The surface this nanobody covers is a stretch of loop where charged side chains sit beside an exposed phenylalanine, with a proline on another loop and strands running nearby. It belongs to a lactococcin 972 family bacteriocin from Agathobacter rectalis, and the sequence used here may be just one domain of that protein. Every structure and binding change below comes from a computer model judging predicted interfaces, and none has been measured.

Target: MMGLKGKLGTALLSASMLGMLIGTPVQAASSVSGKINSSTCSGSVSYAYAPGGACNGIQAKTIFGNGGTLKVKATVYYKVNGKSYTNQASDSSRGGGVSAIARNKDFGNVYGGTGWHYIKSGAYTWENNTKIGTTW

Starting nanobody: EVQLVESGGGLVQPGGSLRLSCVGSGRTSSIDGWGWYRQAPGQEPEFLARISRSGITQYADSVKGRFTISRDLAKSTVYLQMDYLKPEDTAVYYCNAFIDGSTKDAWGQGTQVTVSS

The two are predicted to dock like this:
């Protein structure tokens, strides 16, 4: 049985399914990529930080340099006084990238987040999700 | 955009009190919270206190019990009441504002506080 270990900024749980396991891990990828008509597109999610280092939200980005209709939704998961909450932010753009940041309210402790990423370019559609977080 | 202007700094003797104000203008409805920081020459900025729009407060241990943050939403103003001031409190004091949906906080230009006999 393996403990789930948080990894930030990279896909977790390498081919090394390293020695293994406890509740089923969800893919911990904080970024994903794909191709639309041979050009690379991507989505990512990350923690945002205030000056002084406190986490103050979740940022999600959708990138495709050739453009189209690009959309993103960030979801932040946080606790205030032991109770769990969420908040969301979204945006769209006709350019090559778009981002949104979902802020924790009342200085709650952020414990994770997700990104939803959508691109429509001509006849092609690409849609994917990202996740970051070490506790639920 | 949001602009912030601090005021209320000055010279005070040890043991004295000052009240700082930080007045916001522009899109102040987008502000989710406010903070106070200070910086002495040659030092890193130090967090002091913050208050959310709903009124939740947090304080650095170095000022807890001596400093009090409050805000007046109708005036778009945040305050820092500073009591029992010590020479070590001498610094430039900055307010900031947490802007919903933005990766950047708004910052004021600072107000000098000097505690000296």
């Amino acid at each position: 049985m393996m403990g789930l270990k948080g990894k930030l900024g990279t896909a977790l749980l390498s081919a090394s399914m390293l020695g293994m396991l406890i509740g089923t891990p969800v893919q911990a990828a904080s970024s994903v990529s794909g191709k639309i008509n041979s050009s690379t597109c991507s989505g990512s999610v990350s923690y945002a930080y205030a000056p002084g280092g406190a986490c103050n939200g979740i940022q999600a980005k959708t990138i495709f340099g050739n453009g189209g209709t690009l959309k993103v939704k960030a979801t932040v998961y946080y606790k205030v006084n032991g109770k769990s909450y969420t908040n969301q932010a979204s945006d769209s753009s006709r350019g090559g990238g778009v981002s949104a940041i979902a802020r924790n309210k009342d200085f709650g402790n952020v414990y994770g987040g997700t990104g939803w990423h959508y691109i429509k370019s001509g006849a092609y559609t690409w849609e994917n999700n990202t996740k970051i977080g070490t506790t639920w | 955009e949001v602009q912030l202007v601090e005021s209320g700094g000055g010279l005070v003797q040890p043991g004295g009190s000052l009240r700082l104000s930080c007045v916001g203008s522009g899109r102040t409805s987008s502000i989710d919270g406010w903070g106070w920081y200070r910086q002495a020459p040659g030092q890193e900025p130090e967090f002091l206190a913050r208050i959310s729009r709903s009124g939740i407060t947090q304080y650095a241990d170095s000022v807890k019990g001596r400093f009090t943050i409050s805000r007046d939403l109708a005036k778009s103003t945040v305050y820092l009441q500073m009591d029992y001031l010590k020479p070590e409190d001498t610094a430039v004091y900055y307010c900031n504002a947490f802007i919903d949906g933005s990766t950047k906080d708004a910052w004021g230009q600072g107000t000098q506080v000097t505690v000296s006999s």

Residues are numbered sequentially along each chain, so the nanobody's numbers follow no antibody scheme. At the start, its CDR2 gathers around target D106 and F107, while D32 in CDR1 pairs with target K105. CDR3 reaches target R103, K105 and F107, and the framework residues Y37 and W107 meet target P51. Each mutant is built on the best design so far, called the template, and compared with it.

Q: D100, in the binder's CDR3, forms a salt bridge with target K105. What does D100->N do?

A: It is predicted to boost binding greatly, and this mutant becomes the template. N100 gives up the salt bridge but hydrogen bonds to target N87 and the backbone of Q88 and R103, and it packs against R103. Nearby, binder G101 gains a backbone-to-backbone hydrogen bond with target I101, and binder T103 settles against S99. Asparagine can donate hydrogen bonds as well as accept them, which probably helps seat CDR3 along the target's strands.

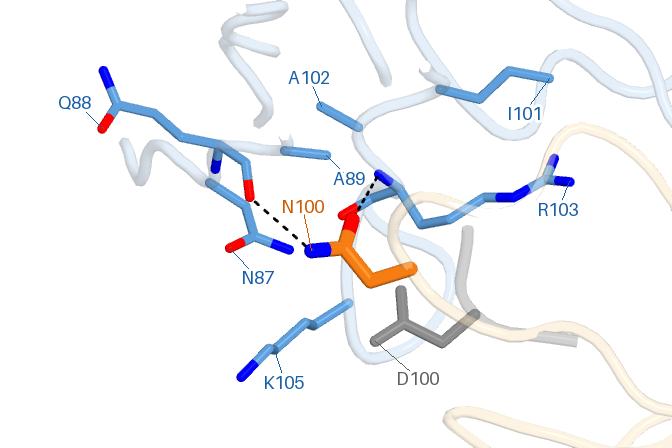
D100->N near target N87, Q88, R103 and K105, with the old side chain in gray, the new one in orange and target residues in blue. Each close-up shows one of several predicted models, with close polar atoms joined by dashes; the text follows the consensus of the predictions, so the two can differ.

Q: Binder S54, in CDR2, hydrogen bonds to target D106. How does S54->D fare?

A: Predicted binding is about the same, so the template keeps its serine. D54 rests against D106, replacing the hydrogen bond with two negative charges close together. That would usually be unfavorable, and the contacts do not explain why it costs so little.

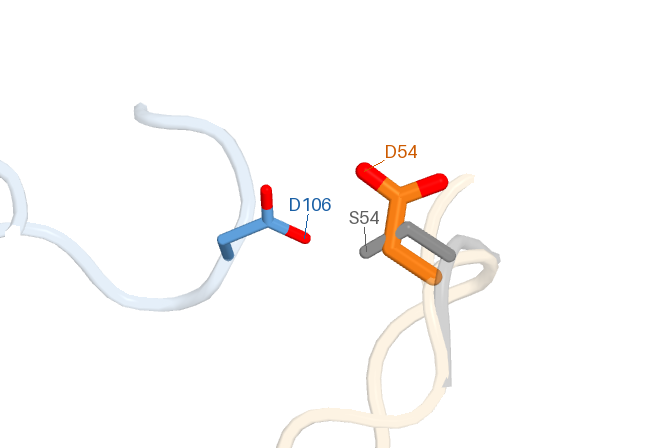
S54->D beside target D106.

Q: T103 in the binder's CDR3 lies against target S99, A100 and I101. What happens with T103->Q?

A: The mutant is less likely to bind, by the model, and is dropped. Q103 hydrogen bonds to S99 but loses the packing along the strand. A short, branched side chain seems to fit this spot better than a long, flexible one.

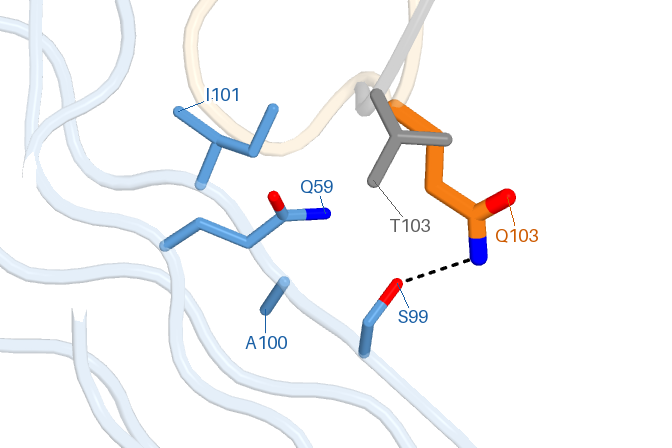
T103->Q with target Q59, S99, A100 and I101.

Q: Binder D105, also in CDR3, makes a salt bridge with target R103 in the template. What is the effect of D105->R?

A: This substitution is predicted to destabilize the complex severely, so D105 stays. The arginine hydrogen bonds to the backbone of target Y49 and touches P51. Binder I99 gains a backbone hydrogen bond to R103, while binder T103 loses contact with A100. The likely cost is the broken salt bridge, since a positive side chain cannot pair with the target's arginine.

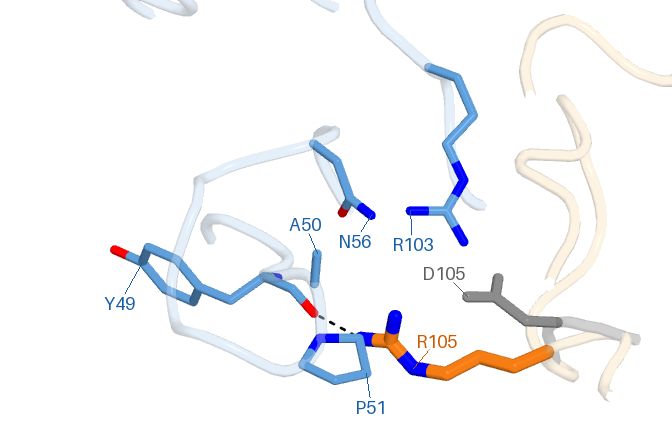
D105->R with target Y49, P51 and R103.

Q: S52, in the binder's CDR2, hydrogen bonds to target D106 and sits against F107. What comes of S52->T?

A: Predicted binding is sharply diminished, and the serine is retained. T52 keeps both contacts and also packs against D106, while binder I56 now reaches F107. However, binder F98 loses its contact with F107, and binder S102 loses its backbone hydrogen bond to target R103. The extra methyl group may shift the fit around F107 enough to disturb CDR3.

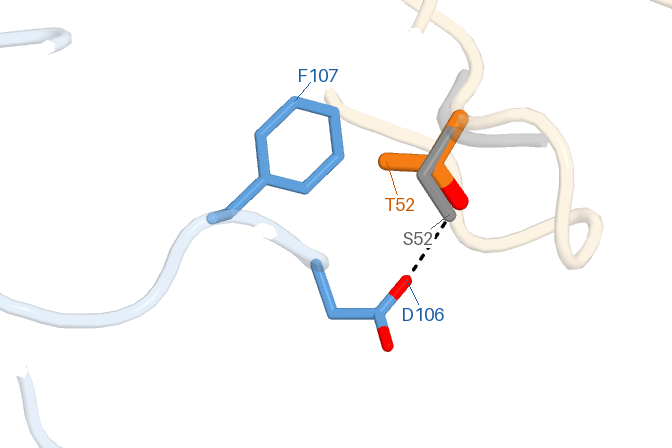
S52->T next to target D106 and F107.

Q: Binder N100 hydrogen bonds to target N87 and the backbone of Q88 and R103, and leans on R103. How about N100->R?

A: By the model, this mutant is far less likely to bind, and the template stands. The prediction settles on no reliable arrangement for the complex, so there are no new contacts to interpret. Arginine may be too long for the site, and it would bring positive charge close to target R103 and K105.

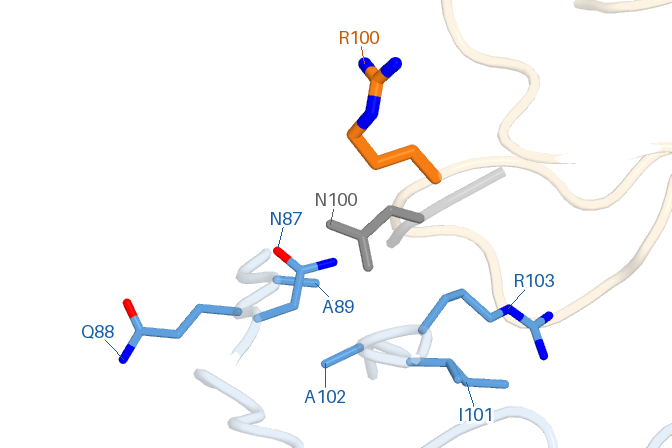
N100->R, overlaid on the template's pose, with target N87, Q88 and R103.

Q: Back at binder D105, the salt-bridge partner of target R103, what does D105->E do?

A: It is predicted to diminish binding greatly and is not kept. E105 only grazes target P51 and N56, the salt bridge is gone, and binder Y37 loses its hydrogen bond to the backbone of P51. Glutamate has the same charge as aspartate but is one carbon longer. Taken with the arginine result, this suggests that the position needs both negative charge and a short reach.

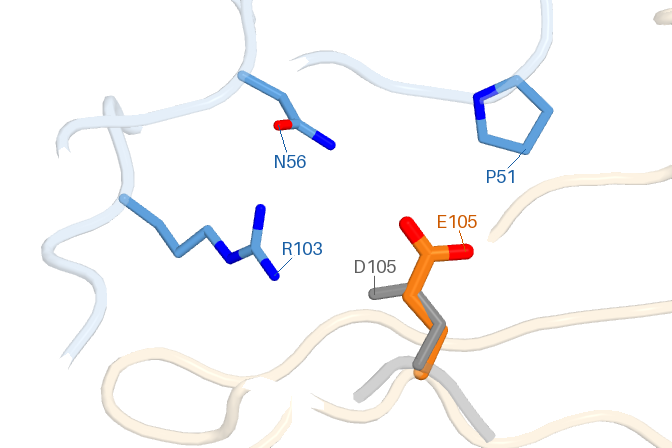
D105->E with target P51, N56 and R103.

Q: What if N100->W replaces the binder's amide that bonds to target N87, Q88 and R103?

A: The model predicts a heavily destabilized complex, and N100 remains. It cannot place this mutant on the target with confidence. A bulky indole ring is probably unable to reproduce the hydrogen bonds of the compact amide.

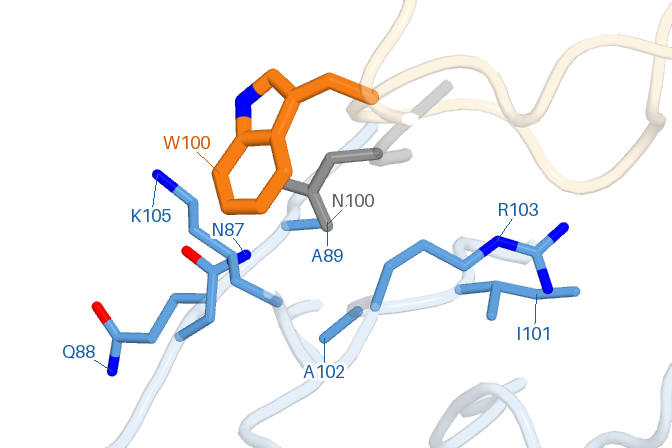
N100->W, overlaid on the template's pose, with target N87, Q88, R103 and K105.

Q: Binder G101, in CDR3, makes a backbone-to-backbone hydrogen bond with target I101. How does G101->V turn out?

A: The mutant is much less likely to bind, by the model, so glycine stays. The nanobody adopts a different pose, with V101 against target R103 and the bond to I101 gone. Glycine needs little room and allows backbone angles that valine resists, and either property could matter for lying close to this strand.

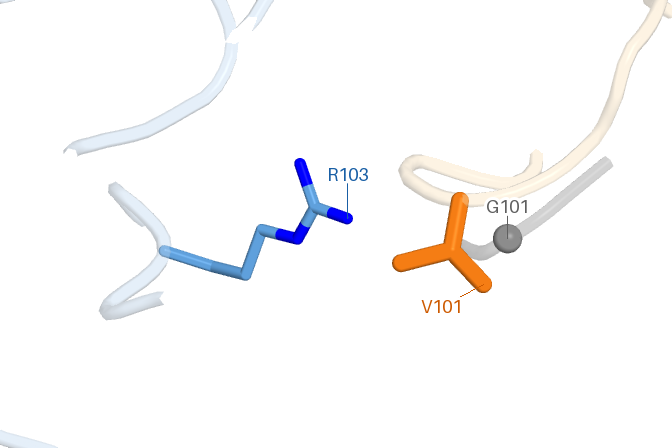
G101->V beside target R103, with the template overlaid on the mutant's pose.

Q: S102 in the binder's CDR3 has a backbone hydrogen bond to target R103. What follows from S102->R?

A: The substitution is predicted to stabilize the complex, and it joins N100 in the template. R102 keeps the backbone bond, and binder F98 gains packing against R103. The arginine side chain makes no evident contact of its own, so the contacts explain little of the gain. It may act indirectly, through the shape of the loop.

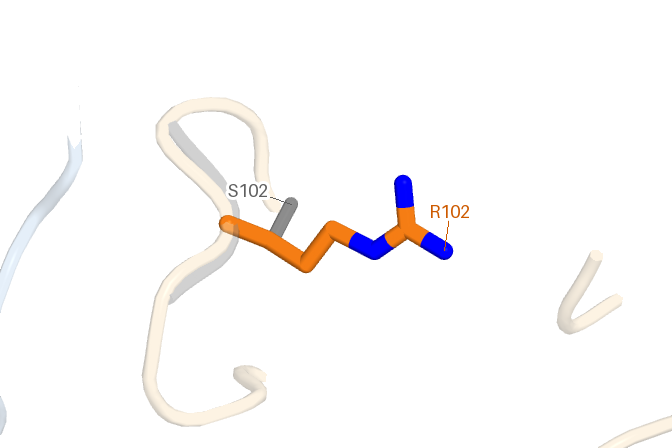
S102->R, with no target residue close enough to be drawn.

Q: With binder N100 still bonded to target N87, Q88 and R103, what does N100->S bring?

A: Predicted binding drops steeply, and the template is unchanged. No trustworthy pose emerges for this mutant. Serine is small and polar, so excess bulk cannot be the only concern at this position. Its hydroxyl is probably too short to span the partners that asparagine reaches.

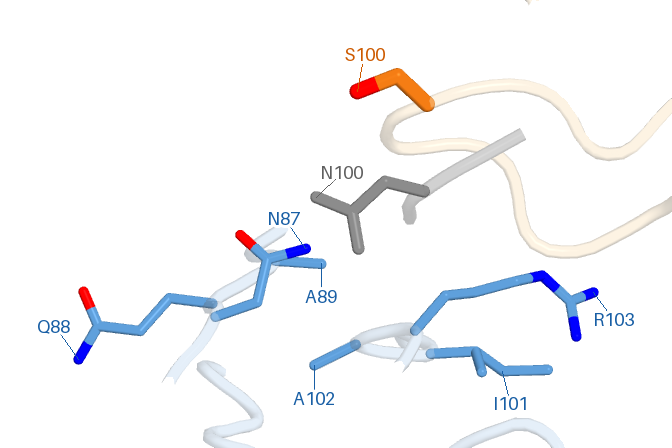
N100->S with target N87, Q88 and R103.

Q: Binder S54 still hydrogen bonds to target D106. How does S54->D behave now that the template carries R102?

A: It leaves predicted binding essentially unchanged, and S54 is kept. As before, the aspartate lies against D106 despite their like charges. The repeated result suggests that this hydrogen bond contributes little.

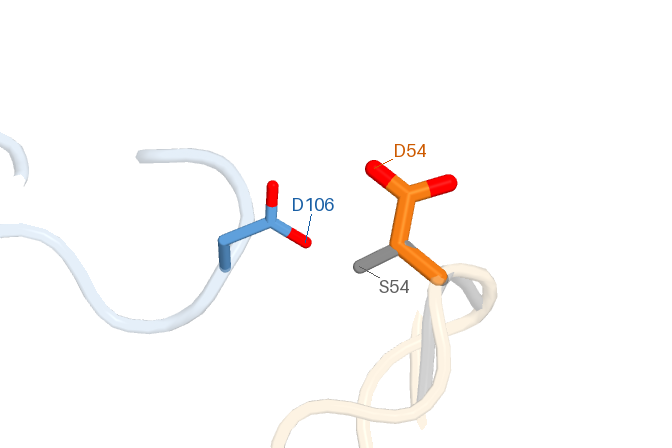
S54->D and target D106.

Q: Binder F98, at the base of CDR3, packs against target R103 and F107. What is the effect of F98->W?

A: This mutant is more likely to bind, by the model, and becomes the template. W98 touches the same residues. Binder D32 regains the salt bridge to target K105 that it had in the starting design, while binder N100 stops packing against R103. The larger ring plausibly offers more surface to both the arginine and the phenylalanine, though the restored salt bridge may also contribute.

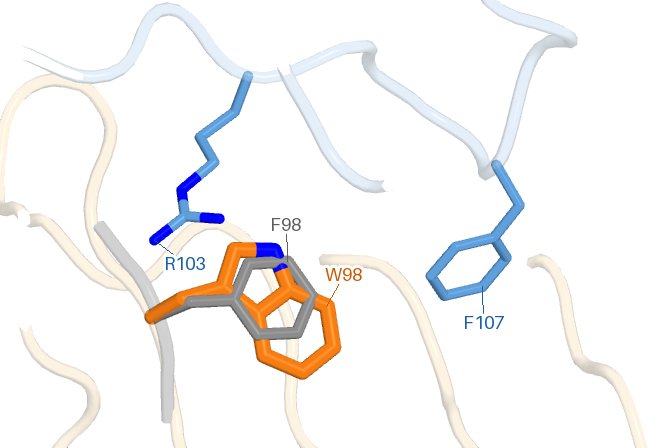
F98->W with target R103 and F107.

Q: In this template, binder N100 hydrogen bonds to target N87 and the backbone of Q88 and R103. What does N100->D, a return to the starting residue, do?

A: It is predicted to destabilize the complex strongly, so asparagine stays. D100 keeps the bonds to N87 and the R103 backbone, packs against R103 and forms a salt bridge with target K105, which binder D32 now also packs against. What disappears is the bond to the Q88 backbone. A charged aspartate cannot donate a hydrogen bond and is costly to strip of water, which may outweigh the added contacts.

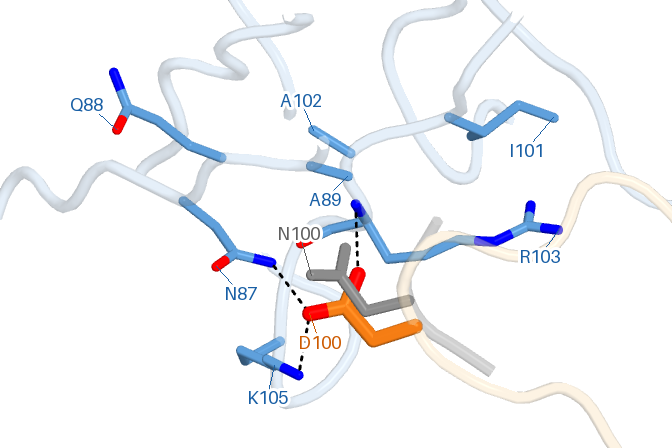
N100->D with target N87, Q88, R103 and K105.

Q: Binder T103 rests on target S99, A100 and I101. How does T103->V compare?

A: The model sees no real difference in binding, and threonine is retained. V103 packs against S99 and I101, though no longer A100. Valine has nearly the shape of threonine without its hydroxyl. Alongside the glutamine result, this suggests that shape matters more here than polarity.

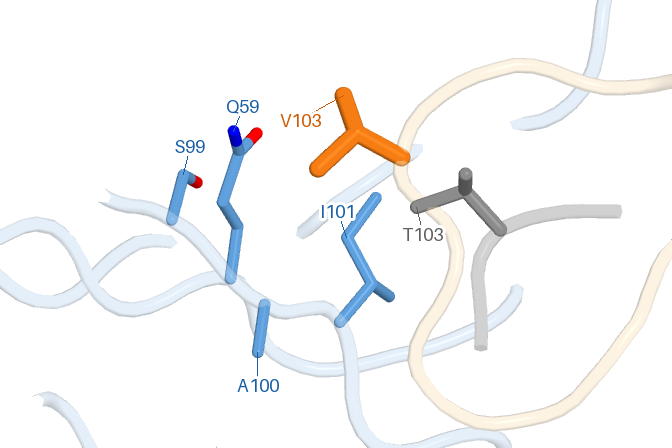
T103->V with target Q59, S99, A100 and I101.

The best design overall carries F98->W/D100->N/S102->R, all in CDR3. It is predicted to bind far better than the starting nanobody, and its interface is modelled with confidence.

Final nanobody: EVQLVESGGGLVQPGGSLRLSCVGSGRTSSIDGWGWYRQAPGQEPEFLARISRSGITQYADSVKGRFTISRDLAKSTVYLQMDYLKPEDTAVYYCNAWINGRTKDAWGQGTQVTVSS

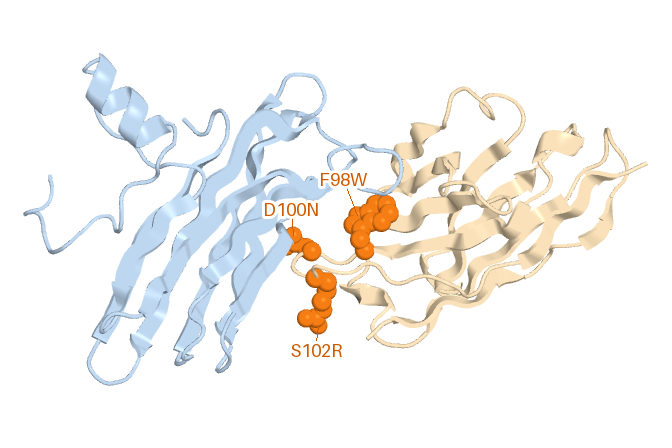
The whole final complex, with the target in pale blue, the binder in pale orange and the side chains that differ from the start as orange spheres.

For this target, the predictions favor a CDR3 that lies close along the strands and surrounds target R103. They prefer asparagine at binder position 100, bonding to target N87 and the Q88 and R103 backbone, and glycine at 101, pairing with the backbone of target I101. Binder position 103 suits a short, branched side chain such as threonine or valine, and 105 suits an aspartate that reaches target R103. Tryptophan is favored at binder position 98, against target R103 and F107, as is arginine at 102, for less clear reasons.

In CDR2, the model favors serine at position 52, beside target D106 and F107, while 54 accepts serine or aspartate. The changes to avoid are added bulk at binder positions 52 and 101, longer side chains at 103 and 105, and giving up the asparagine at 100, even in exchange for a salt bridge.